# Minibinder mutations against a Blastopirellula DUF4259 domain-containing protein

Target sequence: MGTFGTGVFDNDGALDFVCEMVSQLTDKINTCFEDGSADLEEEGDAVLLPAVAVISLLAKNCHAAPPDLEVIYSWRERFLAIYDQQIDDLDPEPAYKAERRQVVEATFEDLVTLAKMFAEE

Starting binder: HSSAAAAALREAIAEFQQFYESLIQLLEEEFGKDDDEDARAAREILREVLEDLFEEMLERKLEEAQ

Modelled complex:
């Protein structure tokens, strides 16, 4: 190393910061399941699913470790169960219902793929 | 008063802003920016978490200075 360069985002401090972001996102997701906010009329579409997608972005681009696979599988199973139980109460168009379910599945699958990659490192 | 410490703080804030803008750009590349409610929701979640963590870091530094 020819010089000491310590930018906030070029060192272990930046990685610690992004890992804390993943931790806070994980807490948001778990809270949604625990307090009933994962319902589709509540924050399931507005907070839970976007939070999963942001974790994937951080893992993919900023090297932050995602949650363990077991946690992600549990989130996927629980949210898909909520989706399947509640989506018809929103009276959706049939095409929207099918397409949205694929988006939910893809969102979790992206994170699963990243978590598998981190587990092999 | 005007000092090297004040300049270092301004530099740290600028580096944080650059990191934030880089993350927003990555999010726009991943989800698109112009017509997707999912991308908008993801951007809002990212902004909220980033701002909360940055505020906590600043508050801790202010308390340490006292």
């Amino acid at each position: 190393m020819g010089t000491f360069g310590t930018g906030v985002f070029d060192n272990d401090g930046a990685l610690d910061f992004v890992c804390e972001m993943v931790s806070q996102l994980t807490d948001k997701i778990n809270t949604c399941f625990e307090d009933g906010s994962a319902d589709l009329e509540e924050e399931g579409d507005a907070v839970l699913l976007p939070a999963v997608a942001v974790i994937s972005l951080l893992a993919k681009n900023c090297h932050a470790a995602p949650p363990d696979l077991e946690v992600i599988y549990s989130w996927r199973e629980r949210f898909l169960a909520i989706y399947d139980q509640q989506i018809d109460d929103l009276d959706p168009e049939p095409a929207y219902k099918a397409e949205r379910r694929q988006v939910v599945e893809a969102t979790f699958e992206d994170l699963v793929t990243l978590a598998k990659m981190f587990a092999e490192e | 008063h005007s000092s090297a410490a004040a300049a270092a703080l301004r530099e740290a804030i600028a580096e944080f802003q650059q990191f934030y803008e880089s993350l927003i750009q990555l999010l726009e590349e991943e989800f698109g920016k112009d017509d997707d409610e999912d991308a908008r929701a993801a951007r809002e979640i990212l902004r909220e978490v980033l701002e909360d963590l940055f505020e906590e870091m600043l508050e801790r530094k202010l308390e340490e200075a006292q």

All structures and outcomes here are computed predictions, with no binding measurements behind them.

## Leu53 to Asp

What does an acidic residue do at binder position 53, in helix 2?

Prediction: The variant ranks level with the baseline, the best design so far, which is still the starting binder. Leu53 packs against the target's Phe17, Glu20, Met21 and Gln24. Asp loses Gln24 and sits near the like charge of Glu20, at no apparent cost.

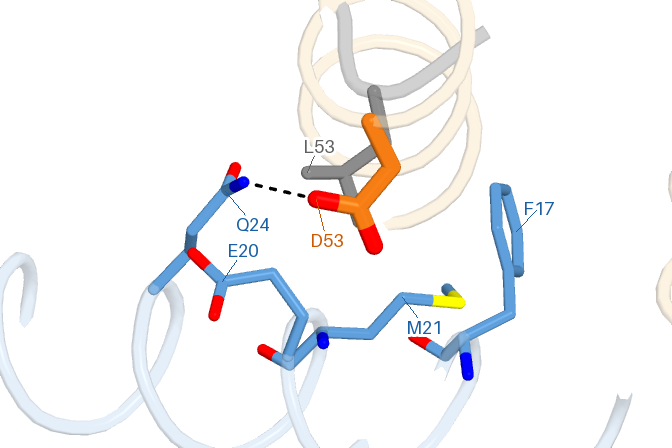
Leu53 to Asp beside target Phe17, Glu20, Met21 and Gln24, with the old side chain gray, the new one orange and the target's residues blue. Throughout, dashed lines are the polar contacts of just the one model drawn; the description keeps to bonds found in a majority of the models.

## Glu15 to Asp

Does shortening this helix 1 side chain matter?

Prediction: The ranking is essentially unchanged. Neither residue holds a steady contact with the target, although binder Ser22 now meets target Val8.

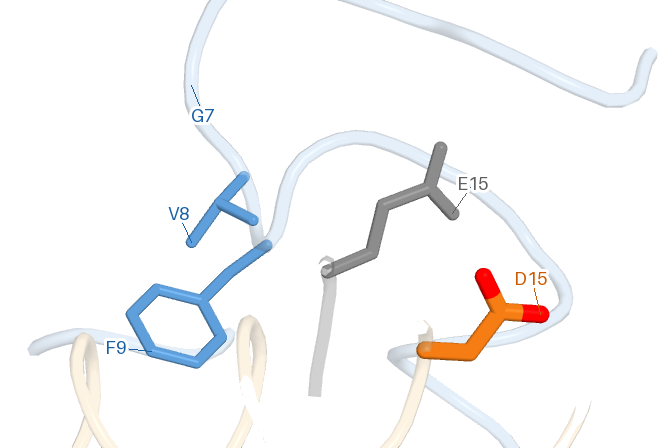
Glu15 to Asp, with target Gly7, Val8 and Phe9.

## Glu48 to Lys

What follows a charge reversal here in helix 2?

Prediction: Predicted affinity decreases. Glu48 forms a salt bridge with target Lys28, whereas Lys puts positive beside positive. Trading attraction for repulsion probably outweighs a new contact between binder Ile45 and target Pro50.

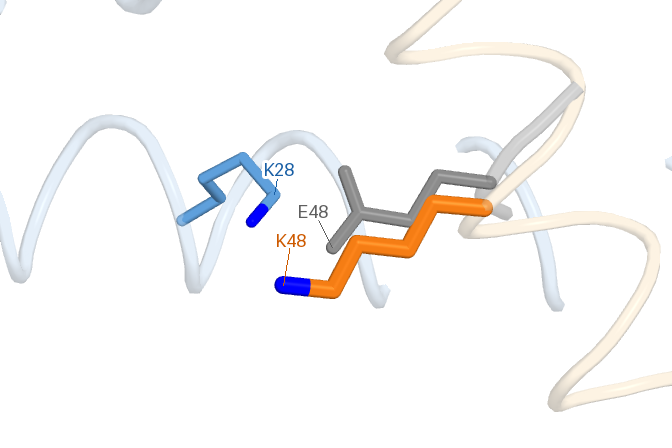
Glu48 to Lys, with target Lys28.

## Glu30 to Gln

How does a neutral amide fare at this helix 1 position?

Prediction: It ranks about the same. The salt bridge to target Lys60 disappears, and Gln only grazes target Leu57 and Asn61. That bridge seems to contribute little.

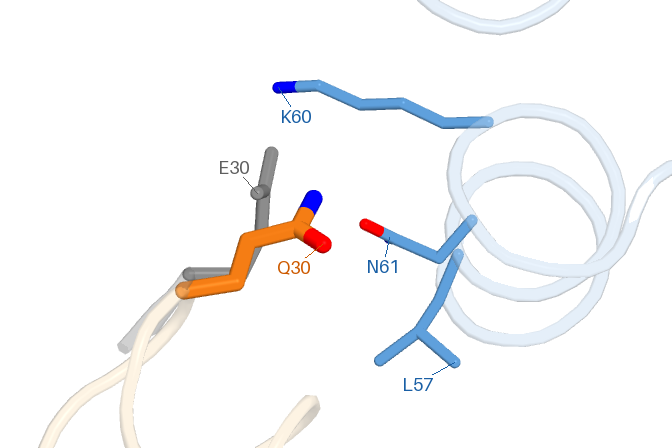
Glu30 to Gln, with target Leu57, Lys60 and Asn61.

## Leu53 to Phe

What about an aromatic ring at position 53?

Prediction: This variant ranks lower. Phe keeps the target's Phe17 and Glu20 but loses Gln24 and Met21, the latter a contact that even Asp retains. The broad, rigid ring may fit this patch poorly.

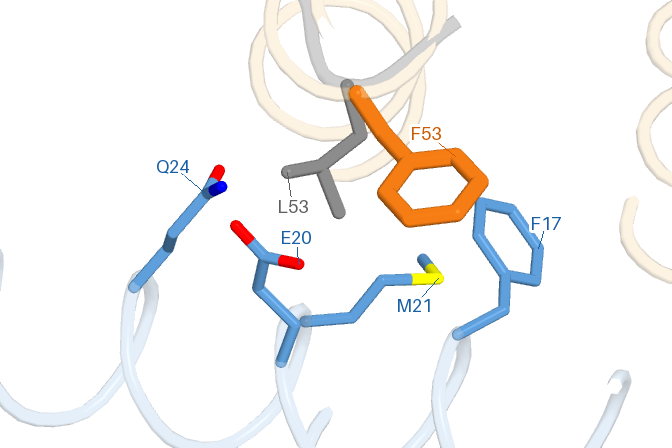
Leu53 to Phe, with target Phe17, Glu20, Met21 and Gln24.

## Asp38 to Phe

What happens when this helix 2 acid becomes hydrophobic?

Prediction: Predicted affinity holds steady. Phe gives up a salt bridge with target Arg100 and lies against target Leu49, Pro50 and Ala53. Binder Ile45 also picks up target Lys28 and Pro50, so added packing may offset the lost charge pair.

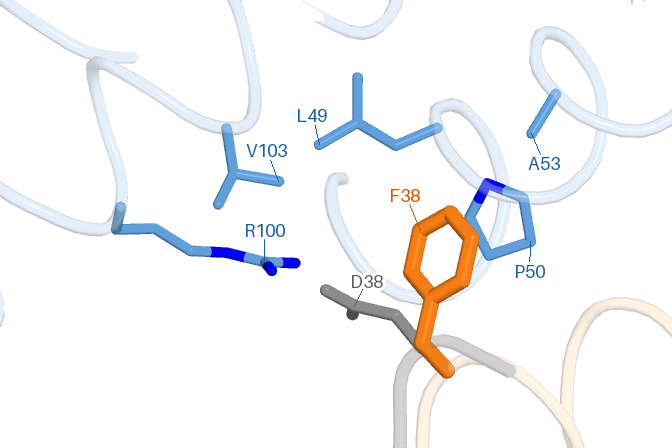
Asp38 to Phe, with target Leu49, Pro50, Ala53, Arg100 and Val103.

## Leu26 to His

How does a polar ring compare with leucine here in helix 1?

Prediction: It ranks worse. Leu26 rests against target Asn61, and His touches both Asn61 and Leu57. The added contact does not explain the drop, though partly burying a polar ring could be costly.

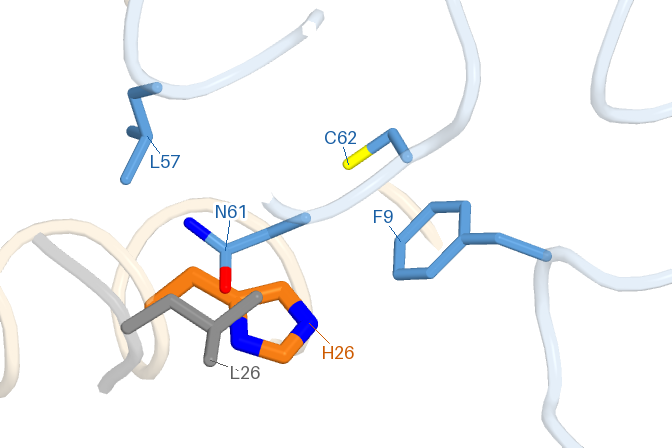
Leu26 to His, with target Phe9, Leu57, Asn61 and Cys62.

## Phe31 to Leu

What does a smaller hydrophobic residue do at this helix 1 position?

Prediction: The ranking barely moves. Phe31 packs against target Ala53, which Leu only brushes, while binder Glu30 gains packing with target Lys60. The ring appears dispensable.

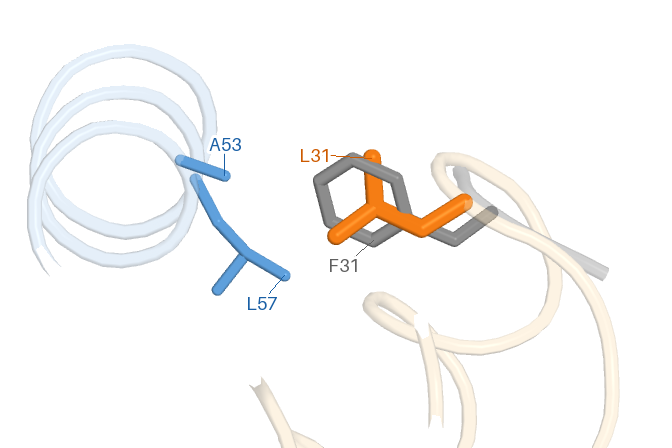
Phe31 to Leu, with target Ala53 and Leu57.

## Leu27 to Asp

What if this helix 1 leucine becomes an acid?

Prediction: Predicted affinity decreases sharply. Leu27 lies against target Leu57, but with Asp the binder cannot be placed reliably, so its contacts are unknown. A likely cause is the cost of stripping water from a charge beside a hydrophobic surface.

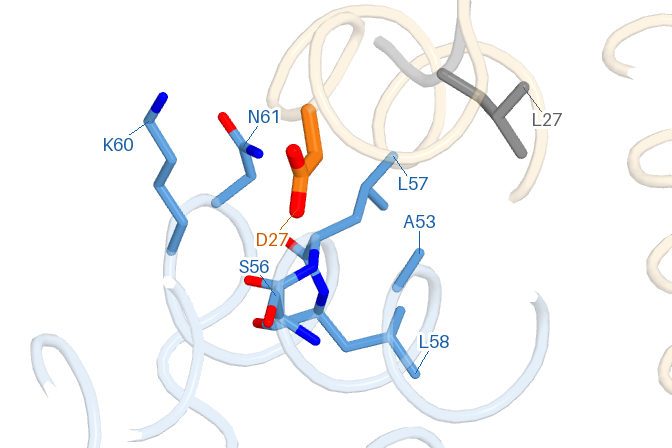
Leu27 to Asp, laid onto the baseline's pose, with target Ala53, Ser56, Leu57, Leu58, Lys60 and Asn61.

## Glu56 to Gln

Does removing this helix 2 charge make a difference?

Prediction: The variant ranks alongside the baseline. Both side chains only skim target Gln24, so little changes at the interface.

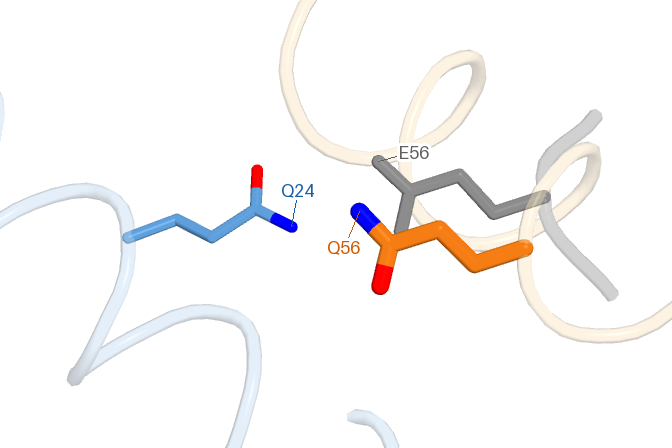
Glu56 to Gln, with target Gln24.

## Leu27 to Phe

How does a larger hydrophobic residue fare at position 27?

Prediction: Predicted affinity stays about the same. Phe preserves the contact with target Leu57, and binder Phe19, Ser22 and Phe31 gain target Ala14, Val8 and Leu57, respectively. Together with the Asp variant, this suggests that hydrophobic character matters more here than exact shape.

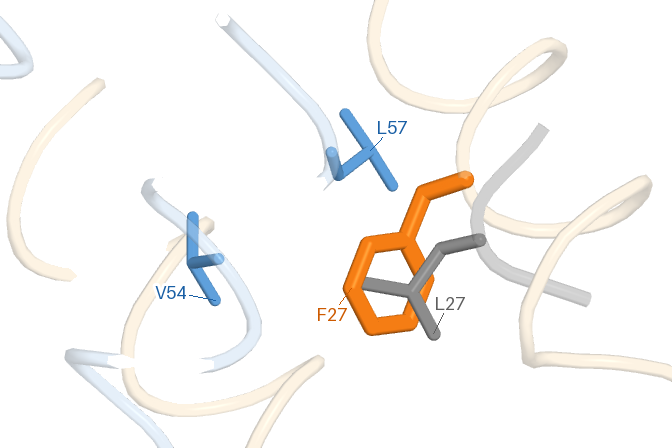
Leu27 to Phe, with target Val54 and Leu57.

## Leu53 to Arg

What does a long, positive side chain do at position 53?

Prediction: Predicted affinity increases, and this variant becomes the baseline. Like Leu, Arg packs against target Phe17, Glu20 and Met21, but it adds a salt bridge to Glu20 and a hydrogen bond to Gln24. Binder Asp52 also packs and hydrogen-bonds with Gln24, and binder Phe19 reaches target Ala14.

Arg probably suits this mixed patch because its flexible carbon chain covers the nonpolar part while its tip finds polar partners. Leu, Asp and Phe each lack that combination.

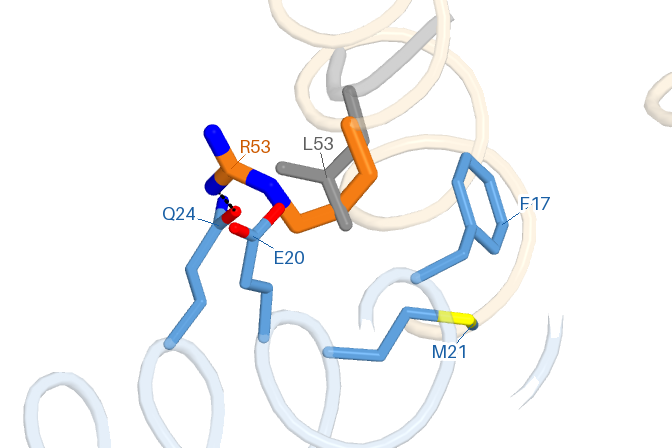
Leu53 to Arg, with target Phe17, Glu20, Met21 and Gln24.

## Phe31 to Leu, with Arg53 in place

How does this mutation behave on the new baseline?

Prediction: Again the ranking hardly shifts. Contact with target Ala53 fades as before, and this time binder Ile45 gains target Lys28. Phe31 stays.

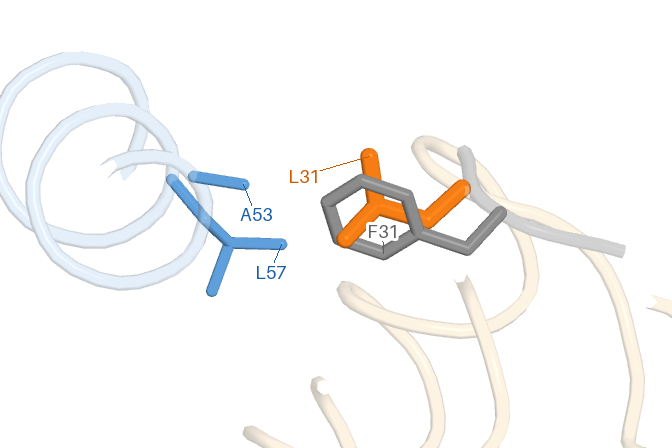
Phe31 to Leu in the Arg53 design, with target Ala53 and Leu57.

## Leu23 to Ile

Does moving the side chain's branch point matter here in helix 1?

Prediction: The two designs rank about equally. In the baseline, Leu23 touches target Met21 and Leu58. Ile keeps Met21 and trades Leu58 for Phe9, while binder Met57 loses target Phe17. One set of hydrophobic contacts seems to serve as well as the other.

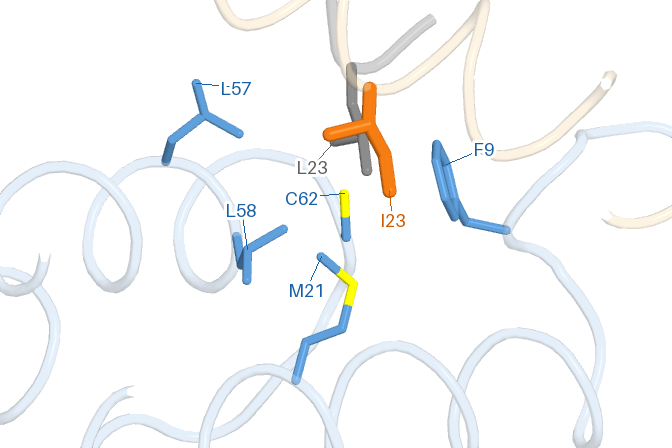
Leu23 to Ile, with target Phe9, Met21, Leu57, Leu58 and Cys62.

## Ala42 to Glu

What does a longer, charged residue do at this helix 2 position?

Prediction: The variant ranks far lower. Ala42 makes only light contact with target Pro50 and Val54, and with Glu no reliable binding arrangement emerges. Glu may be too large for this nonpolar spot, too polar, or both. Even a residue with little contact can be hard to replace.

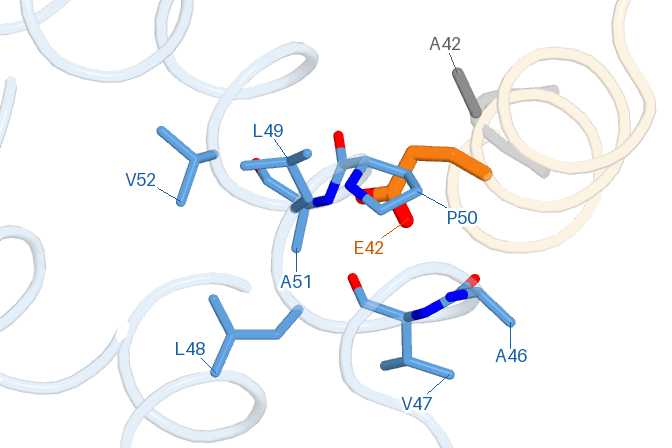
Ala42 to Glu, laid onto the baseline's pose, with target residues Ala46 through Val52.

## Phe19 to Arg

What happens when this helix 1 ring gives way to a positive side chain?

Prediction: Predicted affinity increases greatly, and the mutation joins Arg53 in the baseline. Phe19 packs against target Ala14 and Phe17, and Arg keeps both while adding Phe9. Meanwhile, binder Phe16 gains target Phe17 and binder Met57 loses it.

Arg can lie along aromatic rings with its tip still exposed to water, which may help. No salt bridge or hydrogen bond to the target appears for it, however, and the contacts do not fully explain so large a gain.

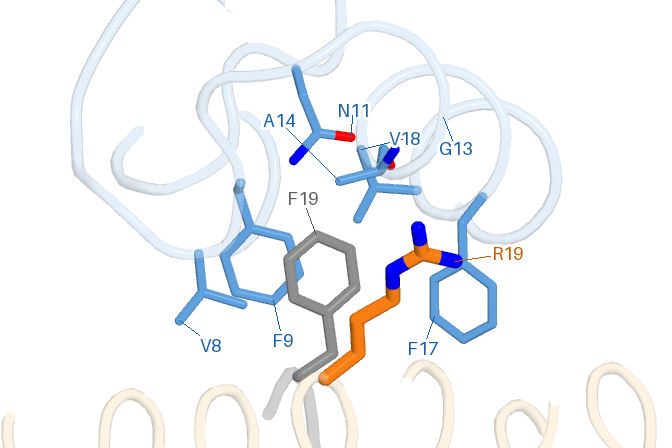
Phe19 to Arg, with target Val8, Phe9, Asn11, Gly13, Ala14, Phe17 and Val18.

## The final design

The best design carries Leu53 to Arg and Phe19 to Arg. It ranks far higher than the starting binder, and its interface is predicted with confidence.

Final binder: HSSAAAAALREAIAEFQQRYESLIQLLEEEFGKDDDEDARAAREILREVLEDRFEEMLERKLEEAQ

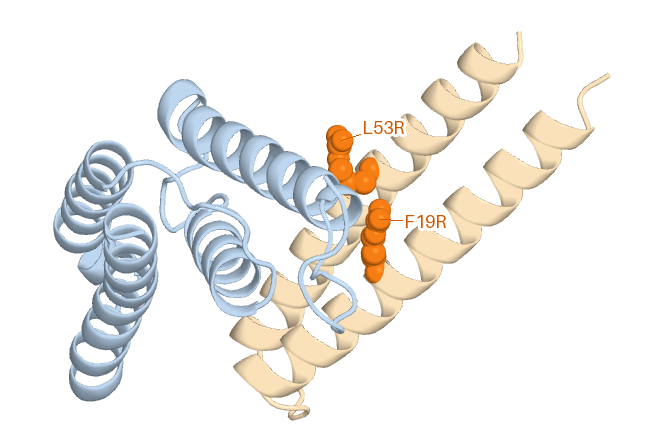
The whole final complex, with the target pale blue, the binder pale orange and the side chains that differ from the start as orange spheres.

## What this target wants

The predictions favor a largely hydrophobic interface. Binder Phe16, Leu23, Val49 and Leu50 gather around target Phe17 and Met21, while binder Ala41 and Ile45 cover the patch at target Val47, Pro50 and Ala51. Of these, only position 23 is varied, and Ile serves as well as Leu. Facing target Leu57, binder position 27 takes Leu or Phe, and position 26 prefers Leu to His.

Charge is favored at particular binder positions: Arg19 against target Phe9, Ala14 and Phe17, Arg53 reaching target Glu20 and Gln24, and Glu48 opposite target Lys28. Positions 15, 30, 31, 38 and 56 tolerate the substitutions tried, even where a salt bridge is lost.

The predictions argue most strongly against an acid at binder position 27 or in place of the small Ala42. They also disfavor Lys at 48, His at 26 and Phe at 53.